# Shaping a nanobody against a barstar family protein

A helical glutamate stands out on this target, a barstar family protein from Erysipelothrix sp., because four consecutive residues of the starting nanobody hydrogen-bond to it. Beside it, a largely hydrophobic helix face leads to a strand.

Target sequence: MSKFVYVLNGKVMKSKKQTHIYLKERFDFPDYYGHNLDALFDMLTGYNDSTKLNIVLIYTDDLIINQPEYGEQLIITLMEASLANDKIQLKISPQKSKSII

Starting nanobody: QVKLQQSGGGLVQPGGSLRLSCAASESLSGIYITGWYRQAPGNQRELVATIGSGGSTRYADSVKGRFTISRDNAKNTVYLQMNNLEPGDTAVYYCNLFWISRDTPSQLYWGQGTQVTVSS

Here is the predicted structure of the unmutated complex.
């Protein structure tokens, strides 16, 4: 397969700390990961593999309920990374994606 | 389909001000992110400013303190107030809309672009 698909679950991300622990584990980021949105942006925009990285964020309504301000900033960060790096593709759904059923 | 209609822009001297507008053809609800990007000849498109439906903002370092993004929900319009313009701000400015629809996958829309030229 020439693709990696990373499903991110908005229900799990309940605080800034939990969010970055979760993202570090899901993306297998190195130990020097800074656990902030600037660090996330740098990791994603620095991705340069032959295989595209497909990010699917689900339960986005729950993310926003859990973290109204930080959840929105996370979504902005992911969108901006996908615009800055054509190796990053992003899909976002308010709930569980119907195409994943 | 949502259409984004840009207005504003033009030629201005260094130190001047401009206000860009970007009107969406539909009322927006739910989660969305809208903002402004710019591209000068020979360069990659770069972030200028974004604002989320919940009010979160982000600015490029080069424009902080000079530019302000805002939204009028009643008019479905996002604005970029550009103060103290410099020649390095010369570019085509594009607004965009990233709308997370309940019925379809997230969609990204772009405005048509408007030229901003800062020259003495």
């Amino acid at each position: 397969m020439s693709k990696f698909v990373y499903v991110l679950n908005g229900k799990v991300m309940k605080s800034k700390k939990q969010t970055h622990i979760y993202l570090k584990e899901r993306f297998d980021f190195p130990d020097y990961y800074g656990h902030n949105l600037d660090a996330l942006f740098d990791m994603l925009t620095g991705y340069n593999d032959s295989t595209k990285l497909n990010i699917v964020l689900i339960y986005t309504d729950d993310l926003i309920i859990n973290q109204p301000e930080y959840g929105e900033q996370l979504i902005i960060t992911l969108m901006e990374a996908s615009l800055a790096n054509d190796k990053i593709q992003l899909k976002i759904s308010p709930q569980k994606s119907k195409s994943i059923i | 389909q949502v259409k984004l209609q840009q207005s504003g822009g033009g030629l201005v001297q260094p130190g001047g001000s401009l206000r860009l507008s970007c009107a969406a053809s539909e009322s927006l609800s739910g989660i969305y992110i809208t903002g402004w990007y710019r591209q000068a000849p020979g360069n990659q498109r770069e972030l200028v400013a974004t604002i989320g439906s919940g009010g979160s903002t982000r600015y490029a370092d080069s424009v902080k303190g000079r530019f302000t993004i805002s939204r009028d929900n009643a008019k479905n319009t996002v604005y970029l107030q550009m103060n103290n313009l410099e020649p390095g701000d010369t570019a085509v400015y594009y607004c965009n809309l990233f709308w997370i629809s309940r019925d379809t996958p997230s969609q990204l829309y772009w405005g048509q672009g408007t030229q901003v030229t800062v020259s003495s």

All structures and outcomes here are a model's predictions, and none has been verified by measurement. Numbering is sequential along each chain, not by an antibody scheme.

At the start, the nanobody's CDR2 holds that glutamate, target Glu72. CDR1 meets target Ile64, Ile75, Ile76 and Met79, and CDR3 reaches the strand around target Ile92. Each round edits the current lead, initially this nanobody. Residues belong to the binder unless marked as the target's.

## Round 1: I31L/S53L

Ile31 rests on target Thr60 and Ile64, and the Ser53 backbone bonds to target Glu72. The pair is expected to hurt badly. No reliable pose emerges, so contacts cannot explain why.

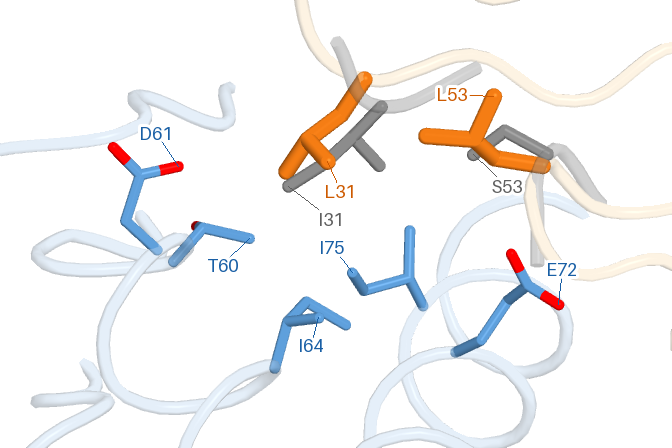
I31L/S53L overlaid on the earlier pose near target Thr60, Ile64 and Glu72, with old side chains gray, new ones orange and target residues blue. Here and below, any dashes link polar atoms that lie close in one sampled model; the text goes by what most predictions agree on, which may be fewer bonds.

## Round 2: G54E/S56F

Gly54 and Ser56 both hydrogen-bond to target Glu72. Replacing them is expected to hurt. The pose shifts, Phe56 finds no lasting partner, and Glu54 sits against target Glu72. Charge repulsion and lost hydrogen bonds are plausible causes.

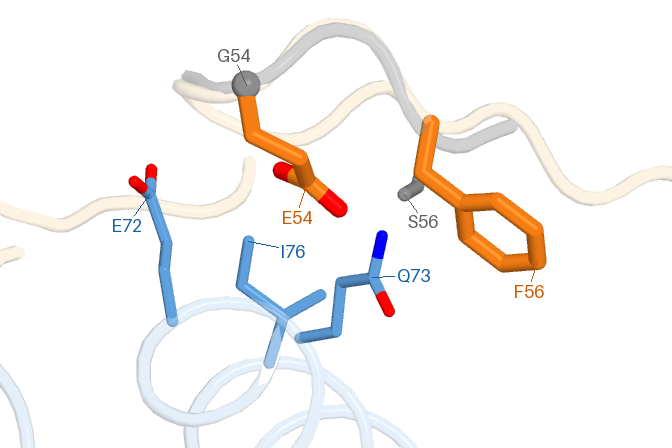
G54E/S56F near target Glu72, Gln73 and Ile76, with the old binder overlaid on the new pose.

## Round 3: G54L/T104S

Gly54 offers only a backbone bond to target Glu72, and Thr104 has no stable contact. These edits are expected to help, and both enter the current lead. Leu54 keeps the bond and lies against target Ile64, Pro68 and Glu72, while Ser104 grazes target Pro94. Added hydrophobic burial may explain the gain, though neither edit is tested alone.

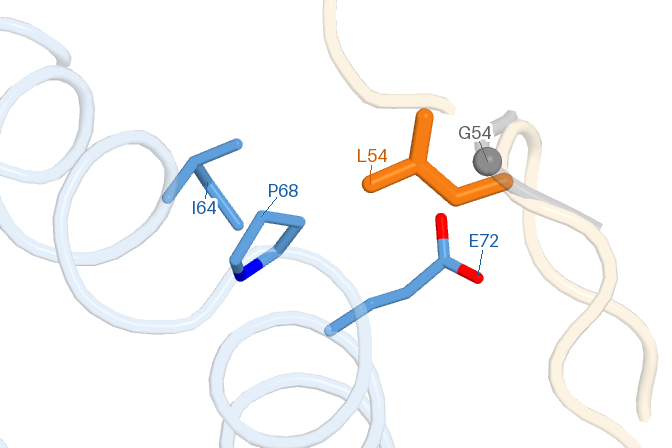
G54L with target Ile64, Pro68 and Glu72.

## Round 4: S56L/R58N

Ser56 bonds to target Glu72, and Arg58 now forms a salt bridge with target Glu80. This combination is expected to hurt greatly. In a shifted pose, Leu56 only brushes target Gln73, and Asn58 target Glu80. Two acidic groups lose partners, which is probably costly.

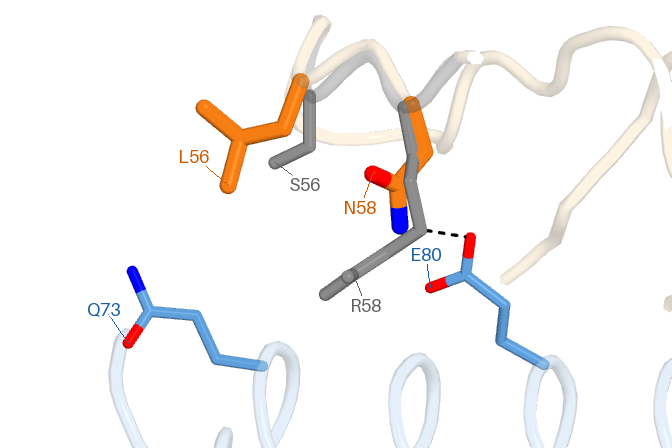
S56L/R58N near target Gln73 and Glu80, with the old binder overlaid on the new pose.

## Round 5: S53R/P105D

Ser53 bonds to target Glu72 through backbone and side chain, and Pro105 touches target Lys91. Little change is expected, so the current lead stays. Asp105 gains a salt bridge to target Lys91 and a hydrogen bond to target Ser93, but Arg53 keeps only the backbone bond. Gains and losses may cancel.

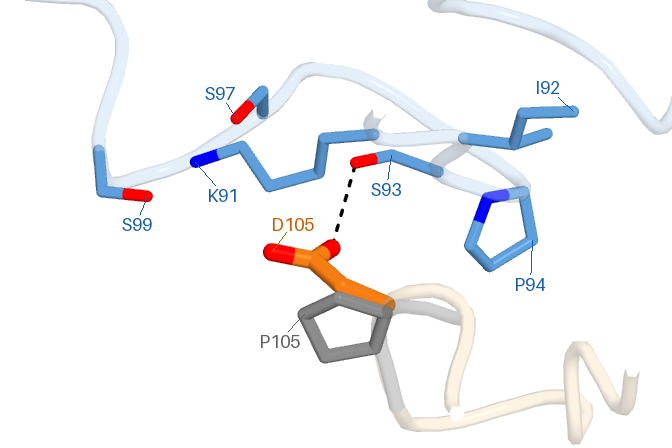
P105D with target Lys91, Ile92, Ser93 and Pro94.

## Round 6: R58G/R102K

Arg58 pairs with target Glu80, and Arg102 with target Asp61. Editing both is expected to hurt severely. The binder cannot be placed with confidence, perhaps because glycine removes one charge and lysine shortens the reach of the other.

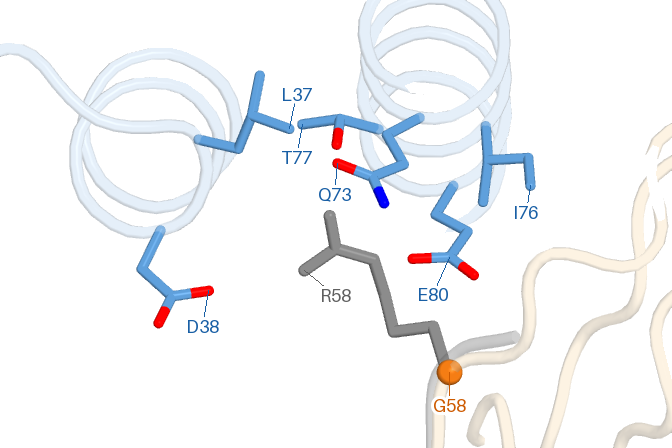
R58G overlaid on the earlier pose near target Ile76, Thr77 and Glu80.

## Round 7: L54I/S106T

Leu54 covers target Ile64, Pro68 and Glu72, while Ser106 hydrogen-bonds to the backbone of target Ile92. The edits are expected to hurt substantially. The binder shifts, Ile54 meets target Glu69 and Glu72, and Thr106 loses the strand bonds. Both new side chains branch next to the backbone, which may spoil a close fit.

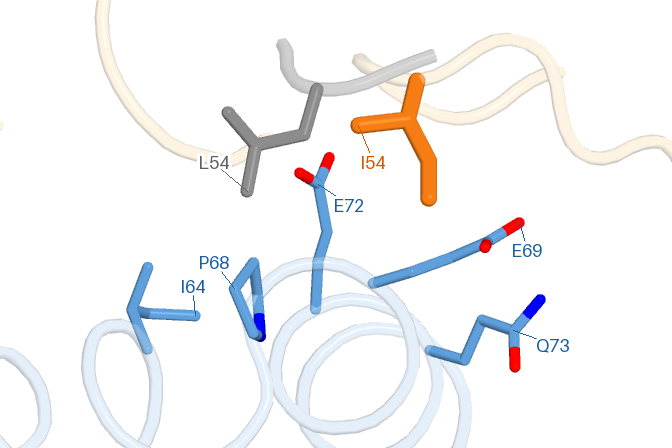
L54I with target Ile64, Pro68, Glu69 and Glu72.

## Round 8: R58L/I100L

Arg58 pairs with target Glu80, and Ile100 contacts target Ile75, Ile92 and Pro94. Two leucines here are expected to hurt a great deal. Leu58 settles on target Ile76, and Leu100 on target Thr60 and Ile92. These contacts apparently cannot replace the salt bridge and the earlier fit at the strand.

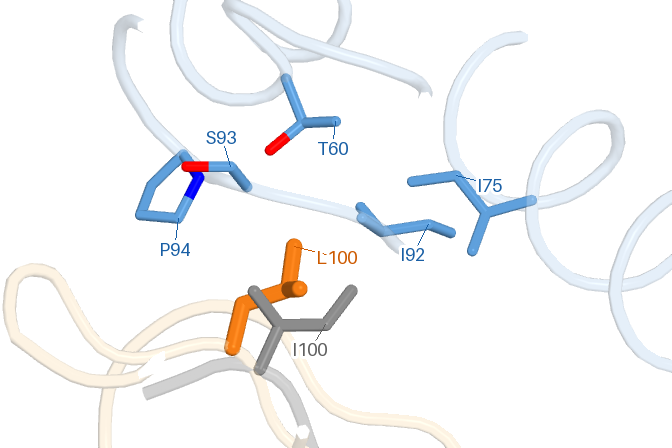
I100L with target Thr60, Ile75, Ile92 and Pro94.

## Round 9: Y32N/G52N

Tyr32 has no lasting contact, and Gly52 skims target Glu72 and Ile76. The pair is expected to help, and both edits are carried forward. Asn52 lies on target Ile76 and hydrogen-bonds to target Glu80, while Asn32 grazes target Met79.

The pose also shifts. Ile31 leaves target Ile64 and gains target Glu72 and Ile76, while Ile33 trades target Ile75 and Ile76 for target Glu80. A small amide plausibly suits this border between hydrophobic and acidic surface, although either edit could contribute.

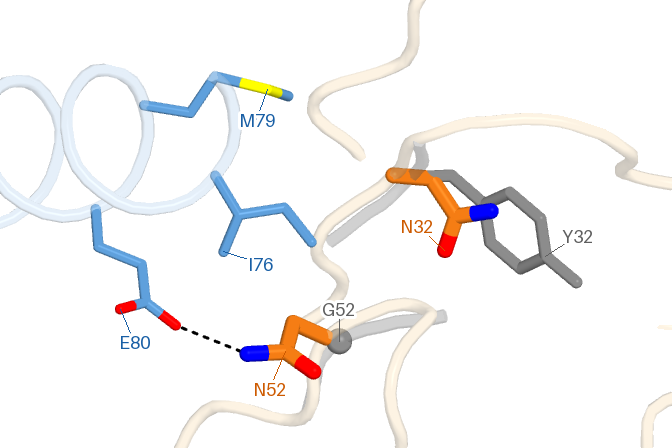
Y32N/G52N near target Ile76, Met79 and Glu80, with the old binder overlaid on the new pose.

## Round 10: S53N/R58Y

Ser53 now only brushes target Glu72 and Ile76, while Arg58 leans on target Phe41 and pairs with target Glu80. Changing them is expected to hurt sharply. Asn53 bonds to target Glu72, but Tyr58 holds nothing steadily. The lost salt bridge probably outweighs the new bond.

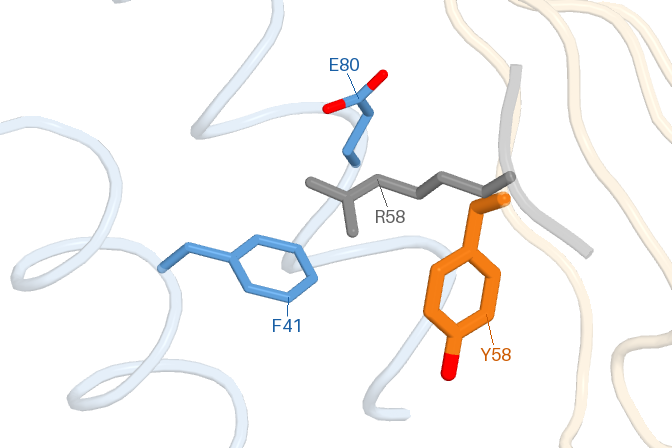
R58Y with target Phe41 and Glu80.

## Round 11: I31K/W99A

Ile31 nestles among target Glu72, Ile75, Ile76 and Met79, and Trp99 just reaches that methionine. These edits are expected to hurt badly. Neither new residue keeps a stable contact, and Ser106 loses its strand bonds. Lysine probably suits the hydrophobic patch poorly, and tryptophan may have supported the shape of CDR3.

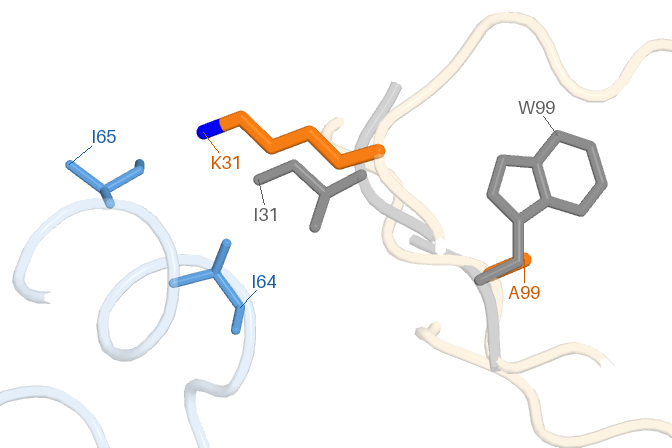
I31K/W99A with target Ile64 and Ile65, the old binder overlaid on the new pose.

## Round 12: S53R/L54T

Ser53 lightly touches target Glu72 and Ile76, and Leu54 presses on both. The result is expected to hurt considerably. With no dependable pose, the cause is uncertain. S53R was tolerated in round 5, which casts suspicion on Thr54, but that was before the pose shifted.

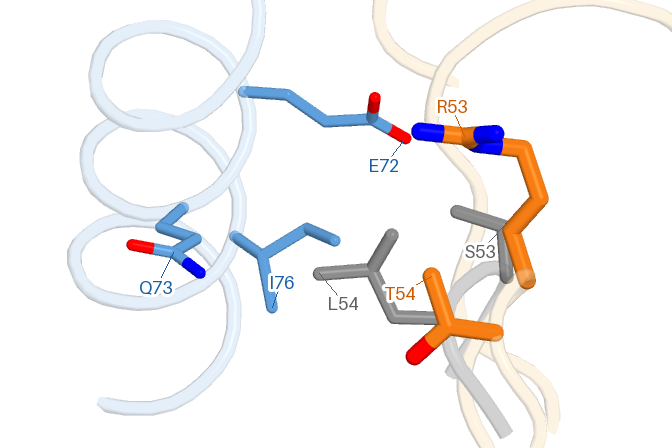
S53R/L54T overlaid on the earlier pose near target Glu72, Gln73 and Ile76.

## Round 13: I31L/R58Y

Ile31 spans the helix from target Glu72 to Met79, and Arg58 engages target Phe41 and Glu80. Together the edits are expected to hurt greatly. The pose moves, Leu31 misses target Met79, and Tyr58 again lacks a partner. Both losses may count.

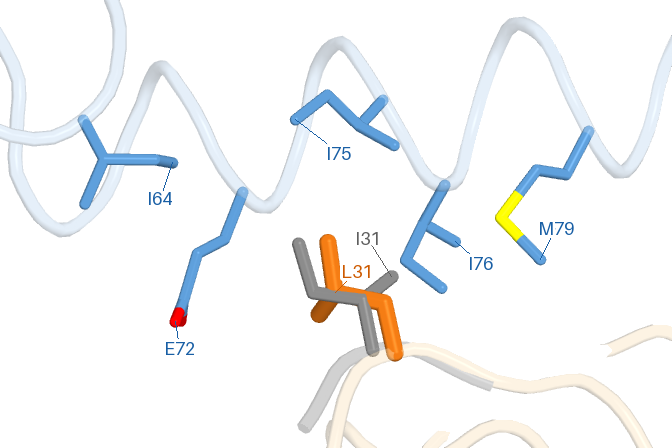
I31L with target Glu72, Ile75, Ile76 and Met79.

## Round 14: L54T/F98S

Leu54 rests on target Glu72 and Ile76, and Phe98 on target Met79, Leu83 and Leu90. Swapping them is expected to hurt severely. No trustworthy pose results, and small polar side chains presumably cover these largely hydrophobic patches poorly.

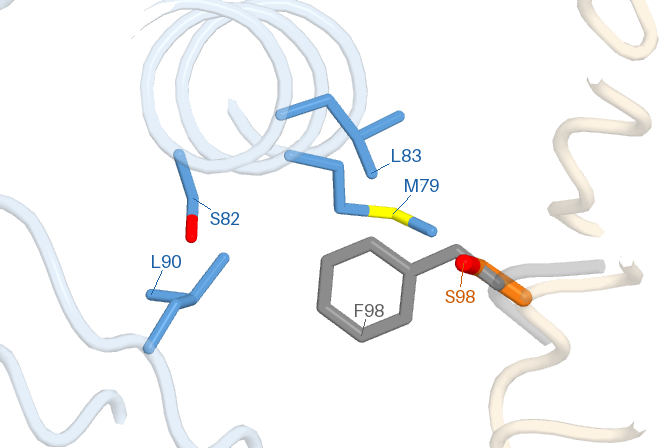
F98S with target Met79, Leu83 and Leu90.

## Round 15: I33V/D103G

Ile33 contacts target Met79, Glu80 and Leu83, while Asp103 skims target Pro94 and Gln95. The edits are expected to help, and the current lead takes both. Val33 keeps the same partners, Gly103 grazes target Pro94, and framework Tyr37 gains a hydrogen bond to the backbone of target Leu83. Smaller side chains may permit closer seating, but their separate effects are unknown.

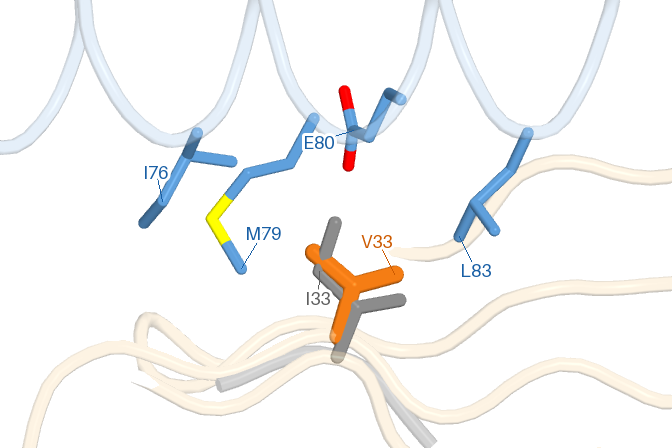
I33V with target Met79, Glu80 and Leu83.

## Round 16: S56G/P105V

Ser56 no longer has a stable contact, and Pro105 brushes target Ile92, Ser93 and Pro94. The expected effect is neutral, and neither edit is kept. Gly56 stays unengaged and Val105 meets target Ser93, suggesting that both positions are peripheral in this pose.

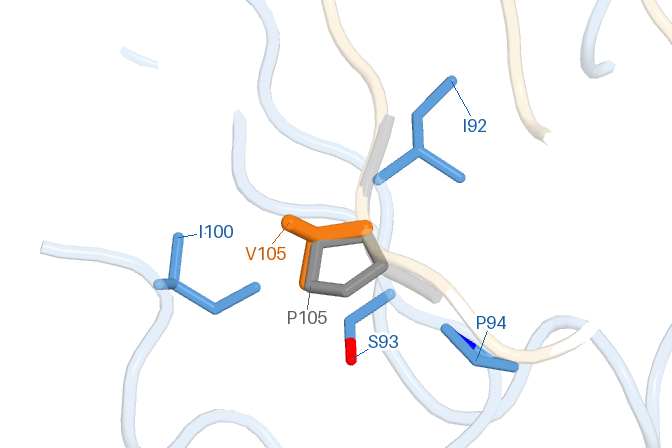
P105V with target Ile92, Ser93 and Pro94.

## Round 17: N52G/P105D

Asn52 links target Ile76 and Glu80, while Pro105 lightly touches the target's strand. This pair is expected to hurt substantially. Gly52 merely grazes target Glu72, Asp105 holds nothing, and the shifted Ile31 loses target Glu72, Ile75 and Ile76. Since P105D was tolerated earlier, losing Asn52 is the likelier cause.

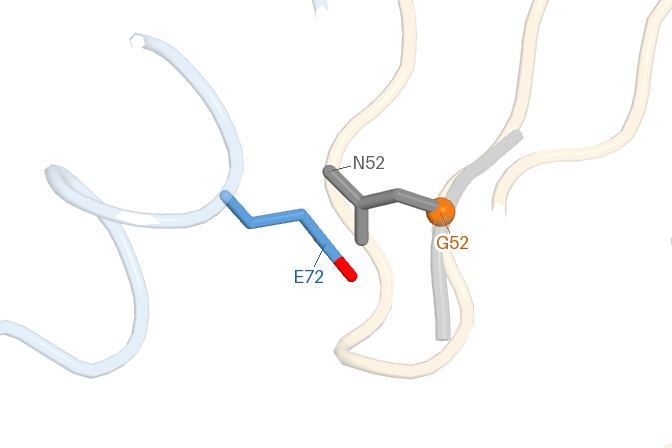
N52G near target Glu72, with the old binder overlaid on the new pose.

## Round 18: G103D/P105D

Gly103 and Pro105 make only glancing contacts around target Pro94. No real difference is expected, and the current lead stands. Asp105 pairs with target Lys91 and bonds to target Ser93, but Asp103 approaches target Asp61. Repulsion may offset attraction.

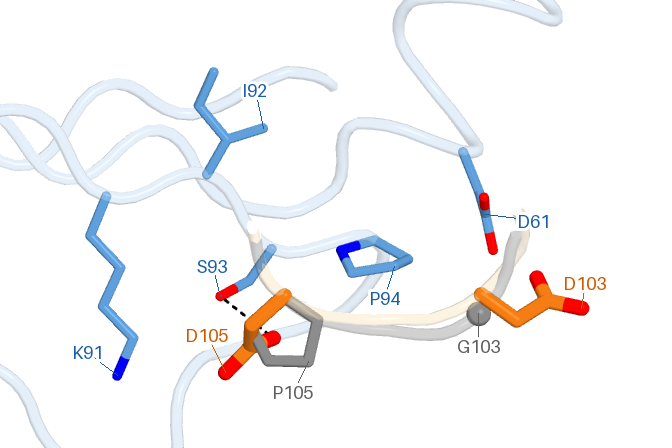
G103D/P105D with target Asp61, Lys91 and Ser93.

## Round 19: V33I/N52G

Val33 sits on target Met79, Glu80 and Leu83, and Asn52 engages target Ile76 and Glu80. Restoring the starting residues is expected to hurt badly. Gly52 loses the hydrogen bond, Ile33 returns to target Ile75, Ile76 and Met79, and Ile31 to target Ile64. Together with round 17, this suggests that Asn52 holds the newer pose in place.

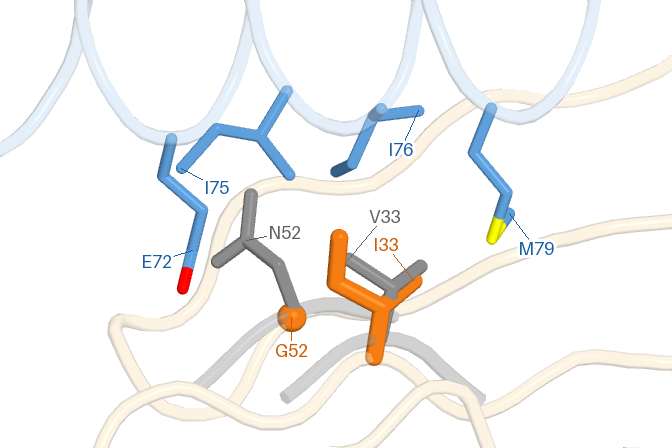
V33I/N52G near target Glu72, Ile75, Ile76 and Met79, with the old binder overlaid on the new pose.

## What the target wants

The best design comes from round 15 and carries Y32N/I33V/G52N/G54L/D103G/T104S. It is predicted to be far better than the start, with a confidently modelled interface.

Final nanobody: QVKLQQSGGGLVQPGGSLRLSCAASESLSGINVTGWYRQAPGNQRELVATINSLGSTRYADSVKGRFTISRDNAKNTVYLQMNNLEPGDTAVYYCNLFWISRGSPSQLYWGQGTQVTVSS

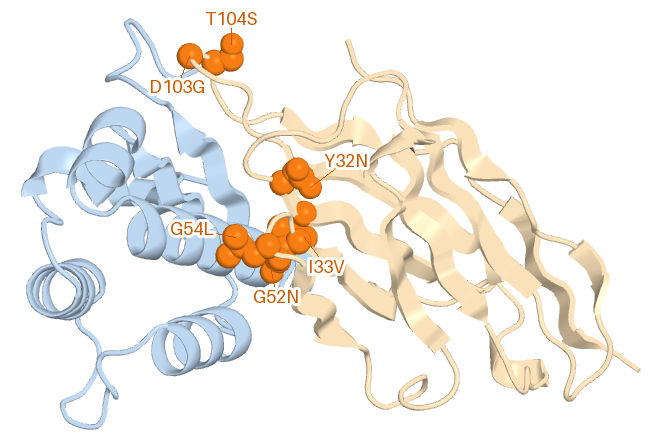
The final complex, with the target pale blue, the binder pale orange and side chains that differ from the start as orange spheres.

Because edits came in pairs, preferences at single positions are inferences. The predictions favor closely fitted hydrophobic side chains along the target helix from Glu72 to Leu83: isoleucine at binder position 31, compact valine at 33, leucine at 54 and an aromatic ring at 98. They also favor polar anchors, with Asn52 and Arg58 both holding target Glu80, and Tyr37 and the small Ser106 bonding to the backbone of target Leu83 and Ile92 respectively. Binder Ile100 adds hydrophobic contact at the strand, while position 105 appears tolerant.

The predictions disfavor replacing Arg58, returning Asn52 to glycine, putting charged or small polar residues on the hydrophobic patches, and placing an acid beside target Glu72. Even conservative edits deserve caution, since pairs containing I31L, L54I, I100L or S106T are all expected to hurt greatly.